# Mutational analysis of a minibinder against a DUF721 domain-containing protein

The target was a DUF721 domain-containing protein from a Saprospirales bacterium.

Target sequence: MMFKKSNEQKLGDILKQFSSKRKIKPGYDQYRVKKWWHENMGGMINEQTSGIYLKHKALYISVSSASLRSELNMSRDALREKINRELDGEVVEKIIVR

Starting binder sequence: SEELTEEDRLLLEKVEEAKELIPYLREAGIRGSRRQFKRDLRRFLRENGPSMSSRVIRALRDVISQ

All structures and binding effects described here were predicted by computation, and none was measured.

## 1. I30L

Binder I30, in the loop between the two helices, rested against target K21, K23 and I24. Mutating it to leucine was predicted to boost binding, and the candidate became the incumbent. The leucine only grazed target K23 and I24, while binder Y24 gained a hydrogen bond to the backbone of target Y28. Any benefit may therefore have been indirect, arising from how the loop settled.

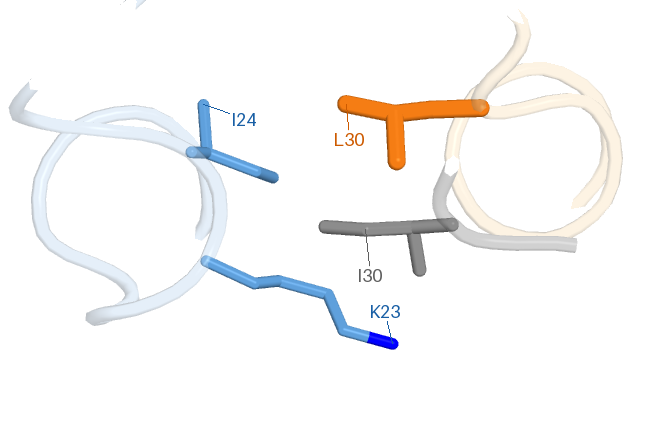
I30L beside target K23 and I24, with the old side chain in gray, the new one in orange and target residues in blue. These views use one predicted model apiece and draw its polar contacts as dashes; the text goes by what most predictions agree on, which may be fewer bonds.

## 2. K14E/E27I

Both mutations lay in helix 1, where K14 contacted target E8, L11, G12 and L15, and E27 brushed target Y31. The candidate was expected to be a much weaker binder and was discarded. No reliable complex emerged. Placing a negative charge near target E8 was a plausible cause, although E27I could not be excluded.

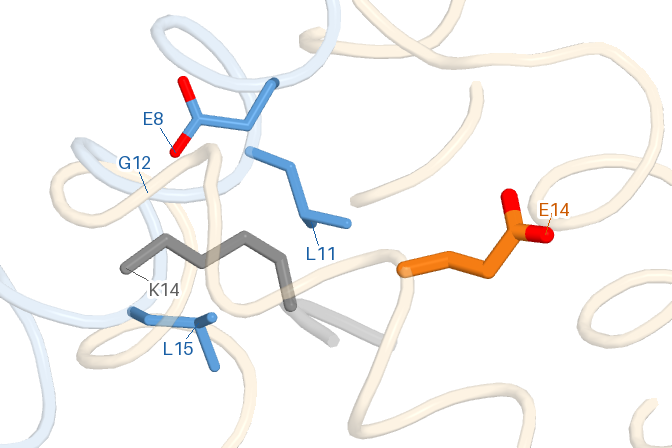
K14E superposed on the incumbent's pose, with target E8, L11, G12 and L15.

## 3. L11V/Y24G

In helix 1, binder L11 lay against target N7, E8 and L11. Binder Y24 covered target G27, Y28 and Y31 and hydrogen-bonded to the Y28 backbone. Predicted binding was sharply reduced, so the incumbent stayed. Valine no longer reached target L11, and glycine scarcely met the tyrosine's partners. Losing the ring probably mattered more, particularly as glycine also tends to destabilize helices.

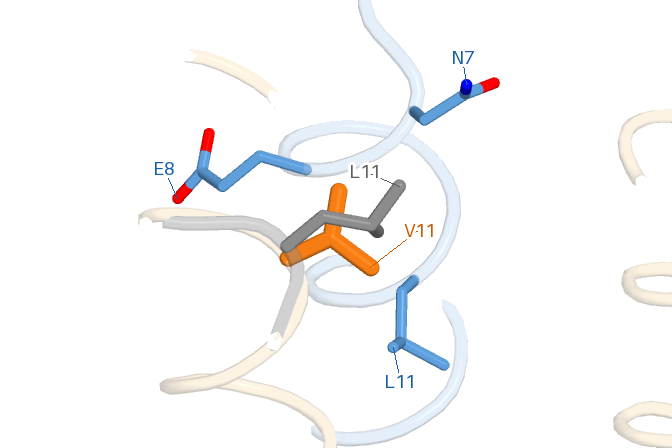
L11V with target N7, E8 and L11.

## 4. K14Q/F37W

This candidate changed binder K14, beside target E8, together with F37 in helix 2, which contacted target I14, L15 and F18. The pair was expected to hurt binding severely and was dropped. Its placement on the target was too uncertain to assign contacts. The lost positive charge, the larger ring or both might have been responsible.

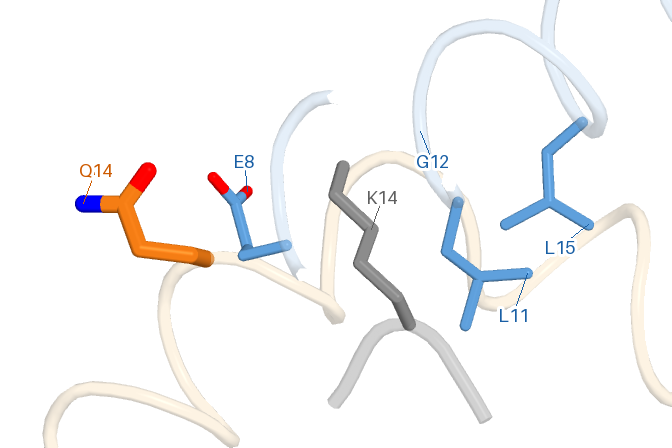
K14Q superposed on the incumbent's pose, with target E8, L11, G12 and L15.

## 5. K14R/E20T

Binder K14 spanned target E8, L11, G12 and L15. Further along helix 1, E20 hydrogen-bonded to target Y28 and leaned on Y31 and R32. With both mutated, predicted binding was improved, and the candidate replaced the incumbent. Arginine preserved the lysine's packing and formed a salt bridge with target E8, while threonine fitted against target Y28, Y31 and K35. The salt bridge offered a likely explanation, consistent with both earlier losses of positive charge, but neither mutation was tested alone.

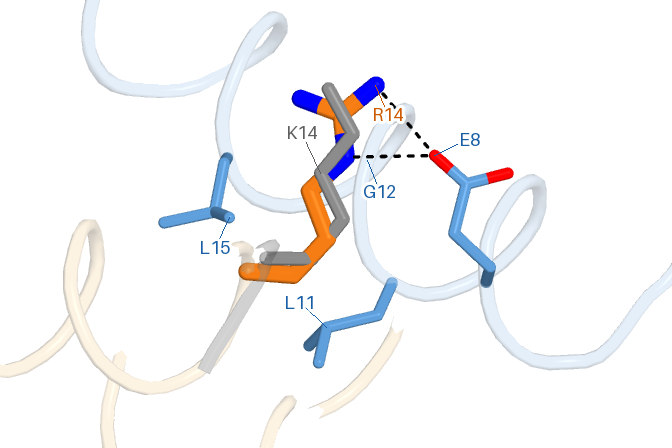
K14R with target E8, L11, G12 and L15.

## 6. F37W

Binder F37, on the hydrophobic patch of target I14, L15 and F18, was next mutated by itself. Tryptophan was predicted to diminish binding and was not kept. It reached the same three residues, but binder L21 and L25 gained contact with target F18, L25 left target I24, and binder D40 left F18. The bulkier ring apparently disturbed the packing around it.

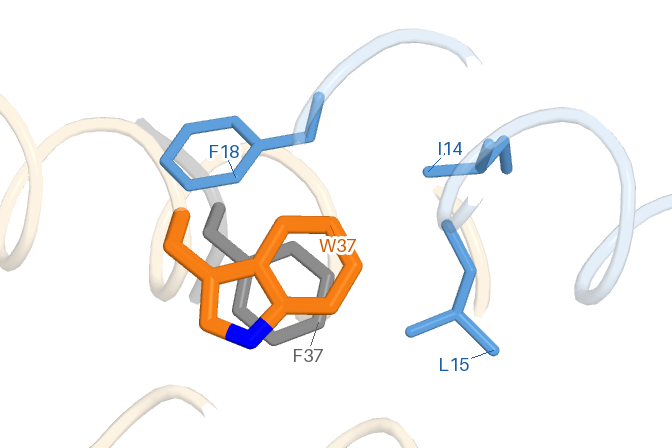
F37W with target I14, L15 and F18.

## 7. L11K/T20Q

Binder L11 touched target N7, E8 and L11, and T20 touched target Y28, Y31 and K35. The candidate was predicted to bind worse, leaving the incumbent in place. Lysine retained only target E8, without a salt bridge, and glutamine lost target Y31. The longer glutamine may have fitted less snugly than threonine, though the two effects could not be separated.

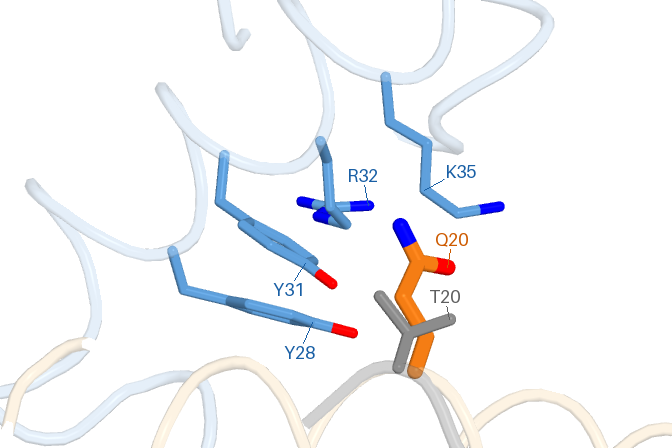
T20Q with target Y28, Y31, R32 and K35.

## 8. P23T/R31D

P23 in helix 1 made only glancing contact with target Y31, and R31 in helix 2 had no persistent partner on the target. Together the mutations were expected to help, and both were carried forward. Neither added a contact, and binder Y24 lost its hydrogen bond to the target backbone, so the contacts did not explain the gain. Removing a proline from a helix, or placing aspartate near the start of one, might have steadied the binder's fold.

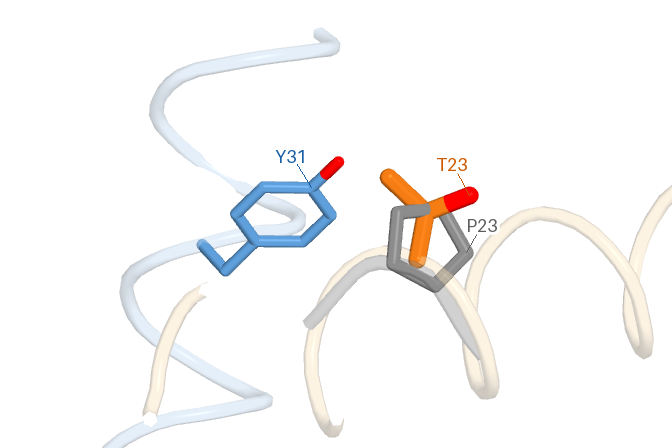
P23T with target Y31.

## 9. D40N

D40 in helix 2 lay against target F18. Asparagine left predicted binding essentially unchanged and was not adopted. The similarly sized amide kept the contact, suggesting that the negative charge contributed little.

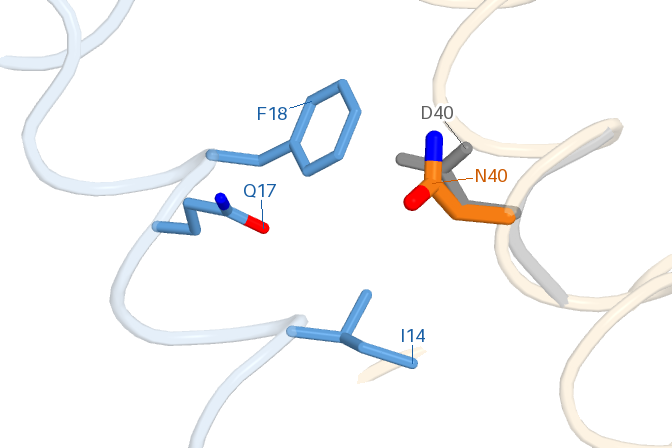
D40N with target I14, Q17 and F18.

## 10. Y24E/F44A

Two binder aromatics were replaced: Y24, against target G27, Y28 and Y31, and F44 in helix 2, against target N7, K10, L11 and I14. The candidate was predicted to bind far worse and was rejected. Glutamate hydrogen-bonded to target Y28 and still touched Y31 but lost G27, while alanine hardly reached target I14. Binder T20 also lost both target tyrosines. The new interactions probably could not compensate for removing two large packing surfaces.

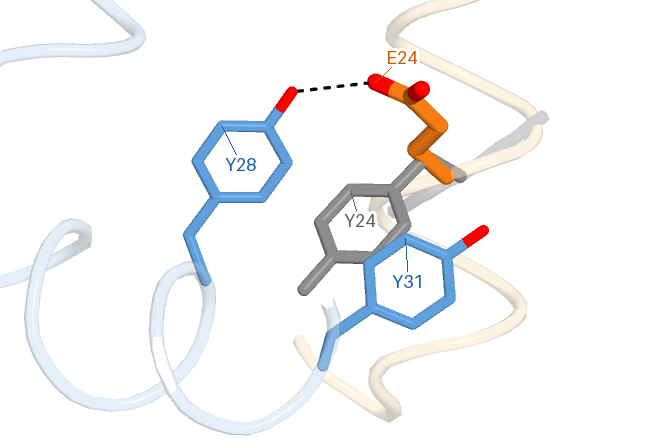
Y24E with target Y28 and Y31, the incumbent superposed on the new pose.

## 11. L11F/E27M

Binder L11 contacted target N7, E8 and L11, whereas binder E27 only skimmed target Y31. The mutations were expected neither to help nor to hurt appreciably, and the incumbent stood. Phenylalanine kept the leucine's partners, and methionine settled onto target Y31. Losses elsewhere, including the contact between binder F37 and target I14, may have offset the added packing.

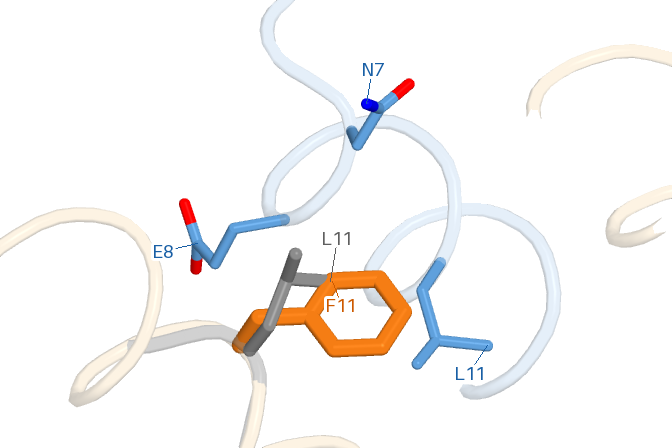
L11F with target N7, E8 and L11.

## 12. E27L/S51Y

Binder E27, at the edge of target Y31, was mutated along with S51, a loop residue hydrogen-bonded to target N7. Predicted binding stayed about the same, so neither mutation was retained. Leucine made fuller contact with target Y31, but tyrosine lost the hydrogen bond. The effects may have cancelled, or both positions may have mattered little.

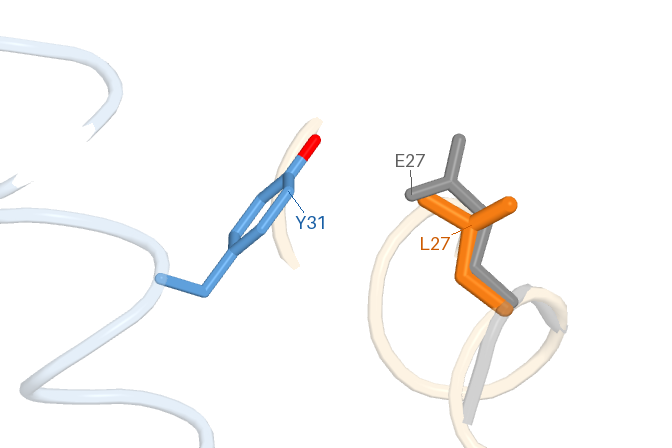
E27L with target Y31.

## 13. L11K/F37V

Binder L11 met target N7, E8 and L11, and binder F37 met target I14, L15 and F18. The candidate was expected to be about as strong a binder as the incumbent, which was kept. Lysine touched only target E8 and valine only target F18, while binder A18 gained contact with target L15. Position 37 thus seemed to tolerate shrinking better than enlargement. The tolerance of L11K here also pointed tentatively to T20Q as the liability in candidate 7.

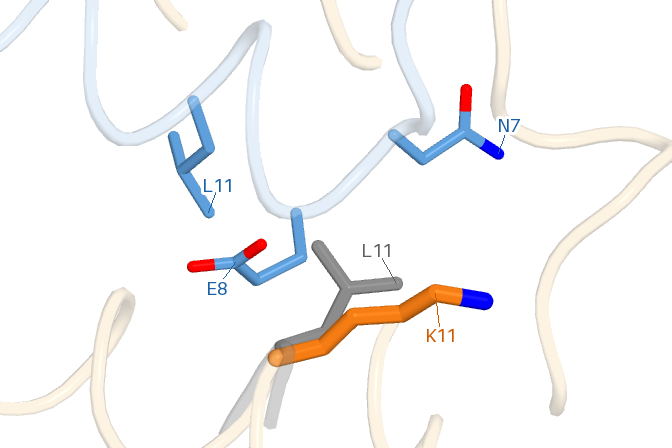
L11K with target N7, E8 and L11.

## 14. L10E/L30E

L10 in helix 1 rested on target E8, and L30 in the loop lightly touched target K23 and I24. Two glutamates made no clear difference to predicted binding and were set aside. Binder E30 formed a salt bridge with target K23, while binder E10 sat close to the like-charged target E8. Attraction and repulsion may have balanced.

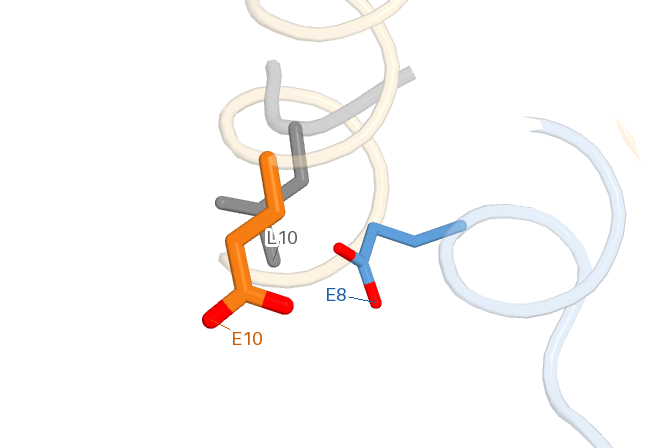
L10E with target E8.

## 15. L11N/Y24F

Binder L11 adjoined target N7, E8 and L11, and binder Y24 lay across target G27, Y28 and Y31. The candidate was predicted to bind comparably and did not displace the incumbent. Asparagine traded some packing for a hydrogen bond to the backbone of target E8. Phenylalanine preserved all three of the tyrosine's contacts, suggesting that the ring mattered more than its hydroxyl.

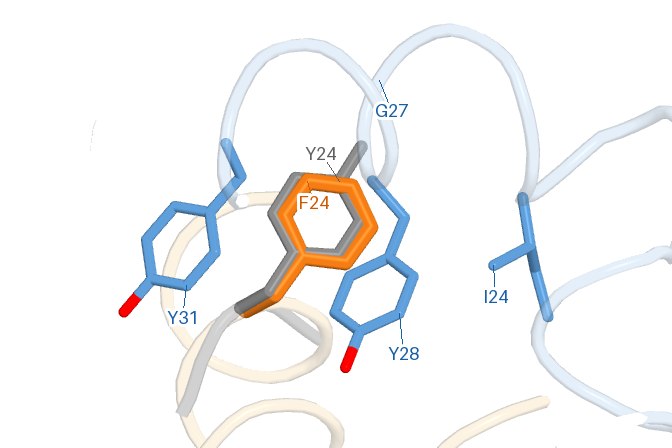
Y24F with target I24, G27, Y28 and Y31.

## 16. E17R/F44R

E17 in helix 1 touched target L15, and F44 covered target N7, K10, L11 and I14. With arginine at both positions, predicted binding was effectively unchanged, and the incumbent remained. Binder R17 kept target L15 and added a salt bridge with target D88, whereas binder R44 held only target K10 and I14. Arginine's long chain may have partly replaced the ring, with the salt bridge making up the difference.

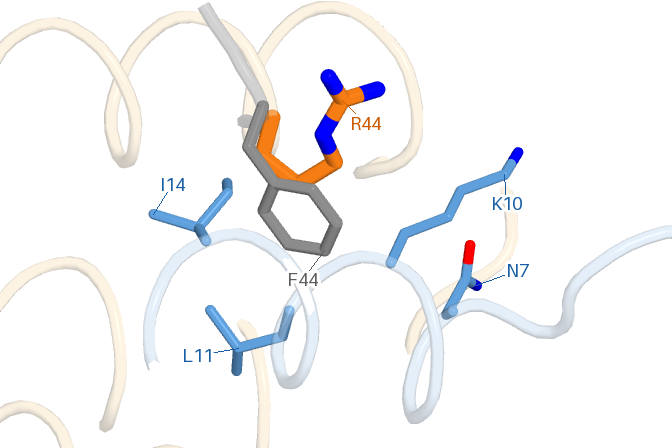
F44R with target N7, K10, L11 and I14.

## The resulting design and the target's preferences

The best design was candidate 8, carrying K14R/E20T/P23T/I30L/R31D. Its interface was modelled with confidence, and it was expected to be a much stronger binder than the starting design.

Final binder sequence: SEELTEEDRLLLERVEEAKTLITYLREAGLDGSRRQFKRDLRRFLRENGPSMSSRVIRALRDVISQ

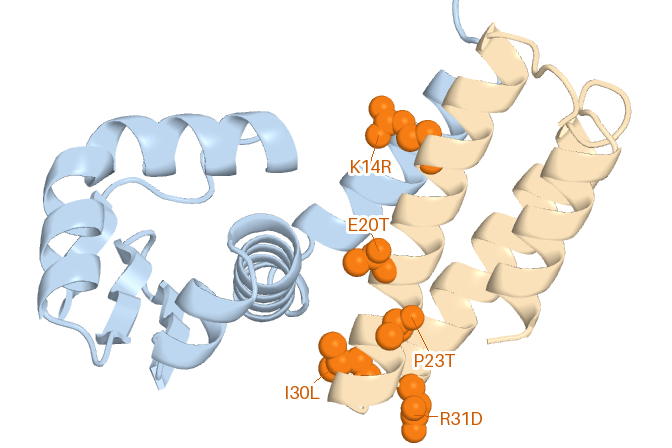
The final complex, with the target in pale blue, the binder in pale orange and side chains differing from the start as orange spheres.

The predictions favored two main features on helix 1: a positive residue at binder position 14, with arginine bridging to target E8, and an aromatic ring at position 24 against target G27, Y28 and Y31. Compact threonine appeared to suit position 20, beside the same tyrosines. On helix 2, phenylalanines at 37 and 44 covered the hydrophobic stripe of target L11, I14, L15 and F18, although valine at 37 and arginine at 44 were each tolerated alongside another mutation.

Away from these contacts, the predictions favored leucine over isoleucine at binder position 30 and the pairing of T23 with D31. Position 11 accepted varied side chains, and extra hydrophobic contact from position 27 brought no evident gain. The changes to avoid were tryptophan at 37 and, on evidence from paired mutations only, loss of the positive charge at 14, loss of the ring at 24, and possibly glutamine at 20 or alanine at 44.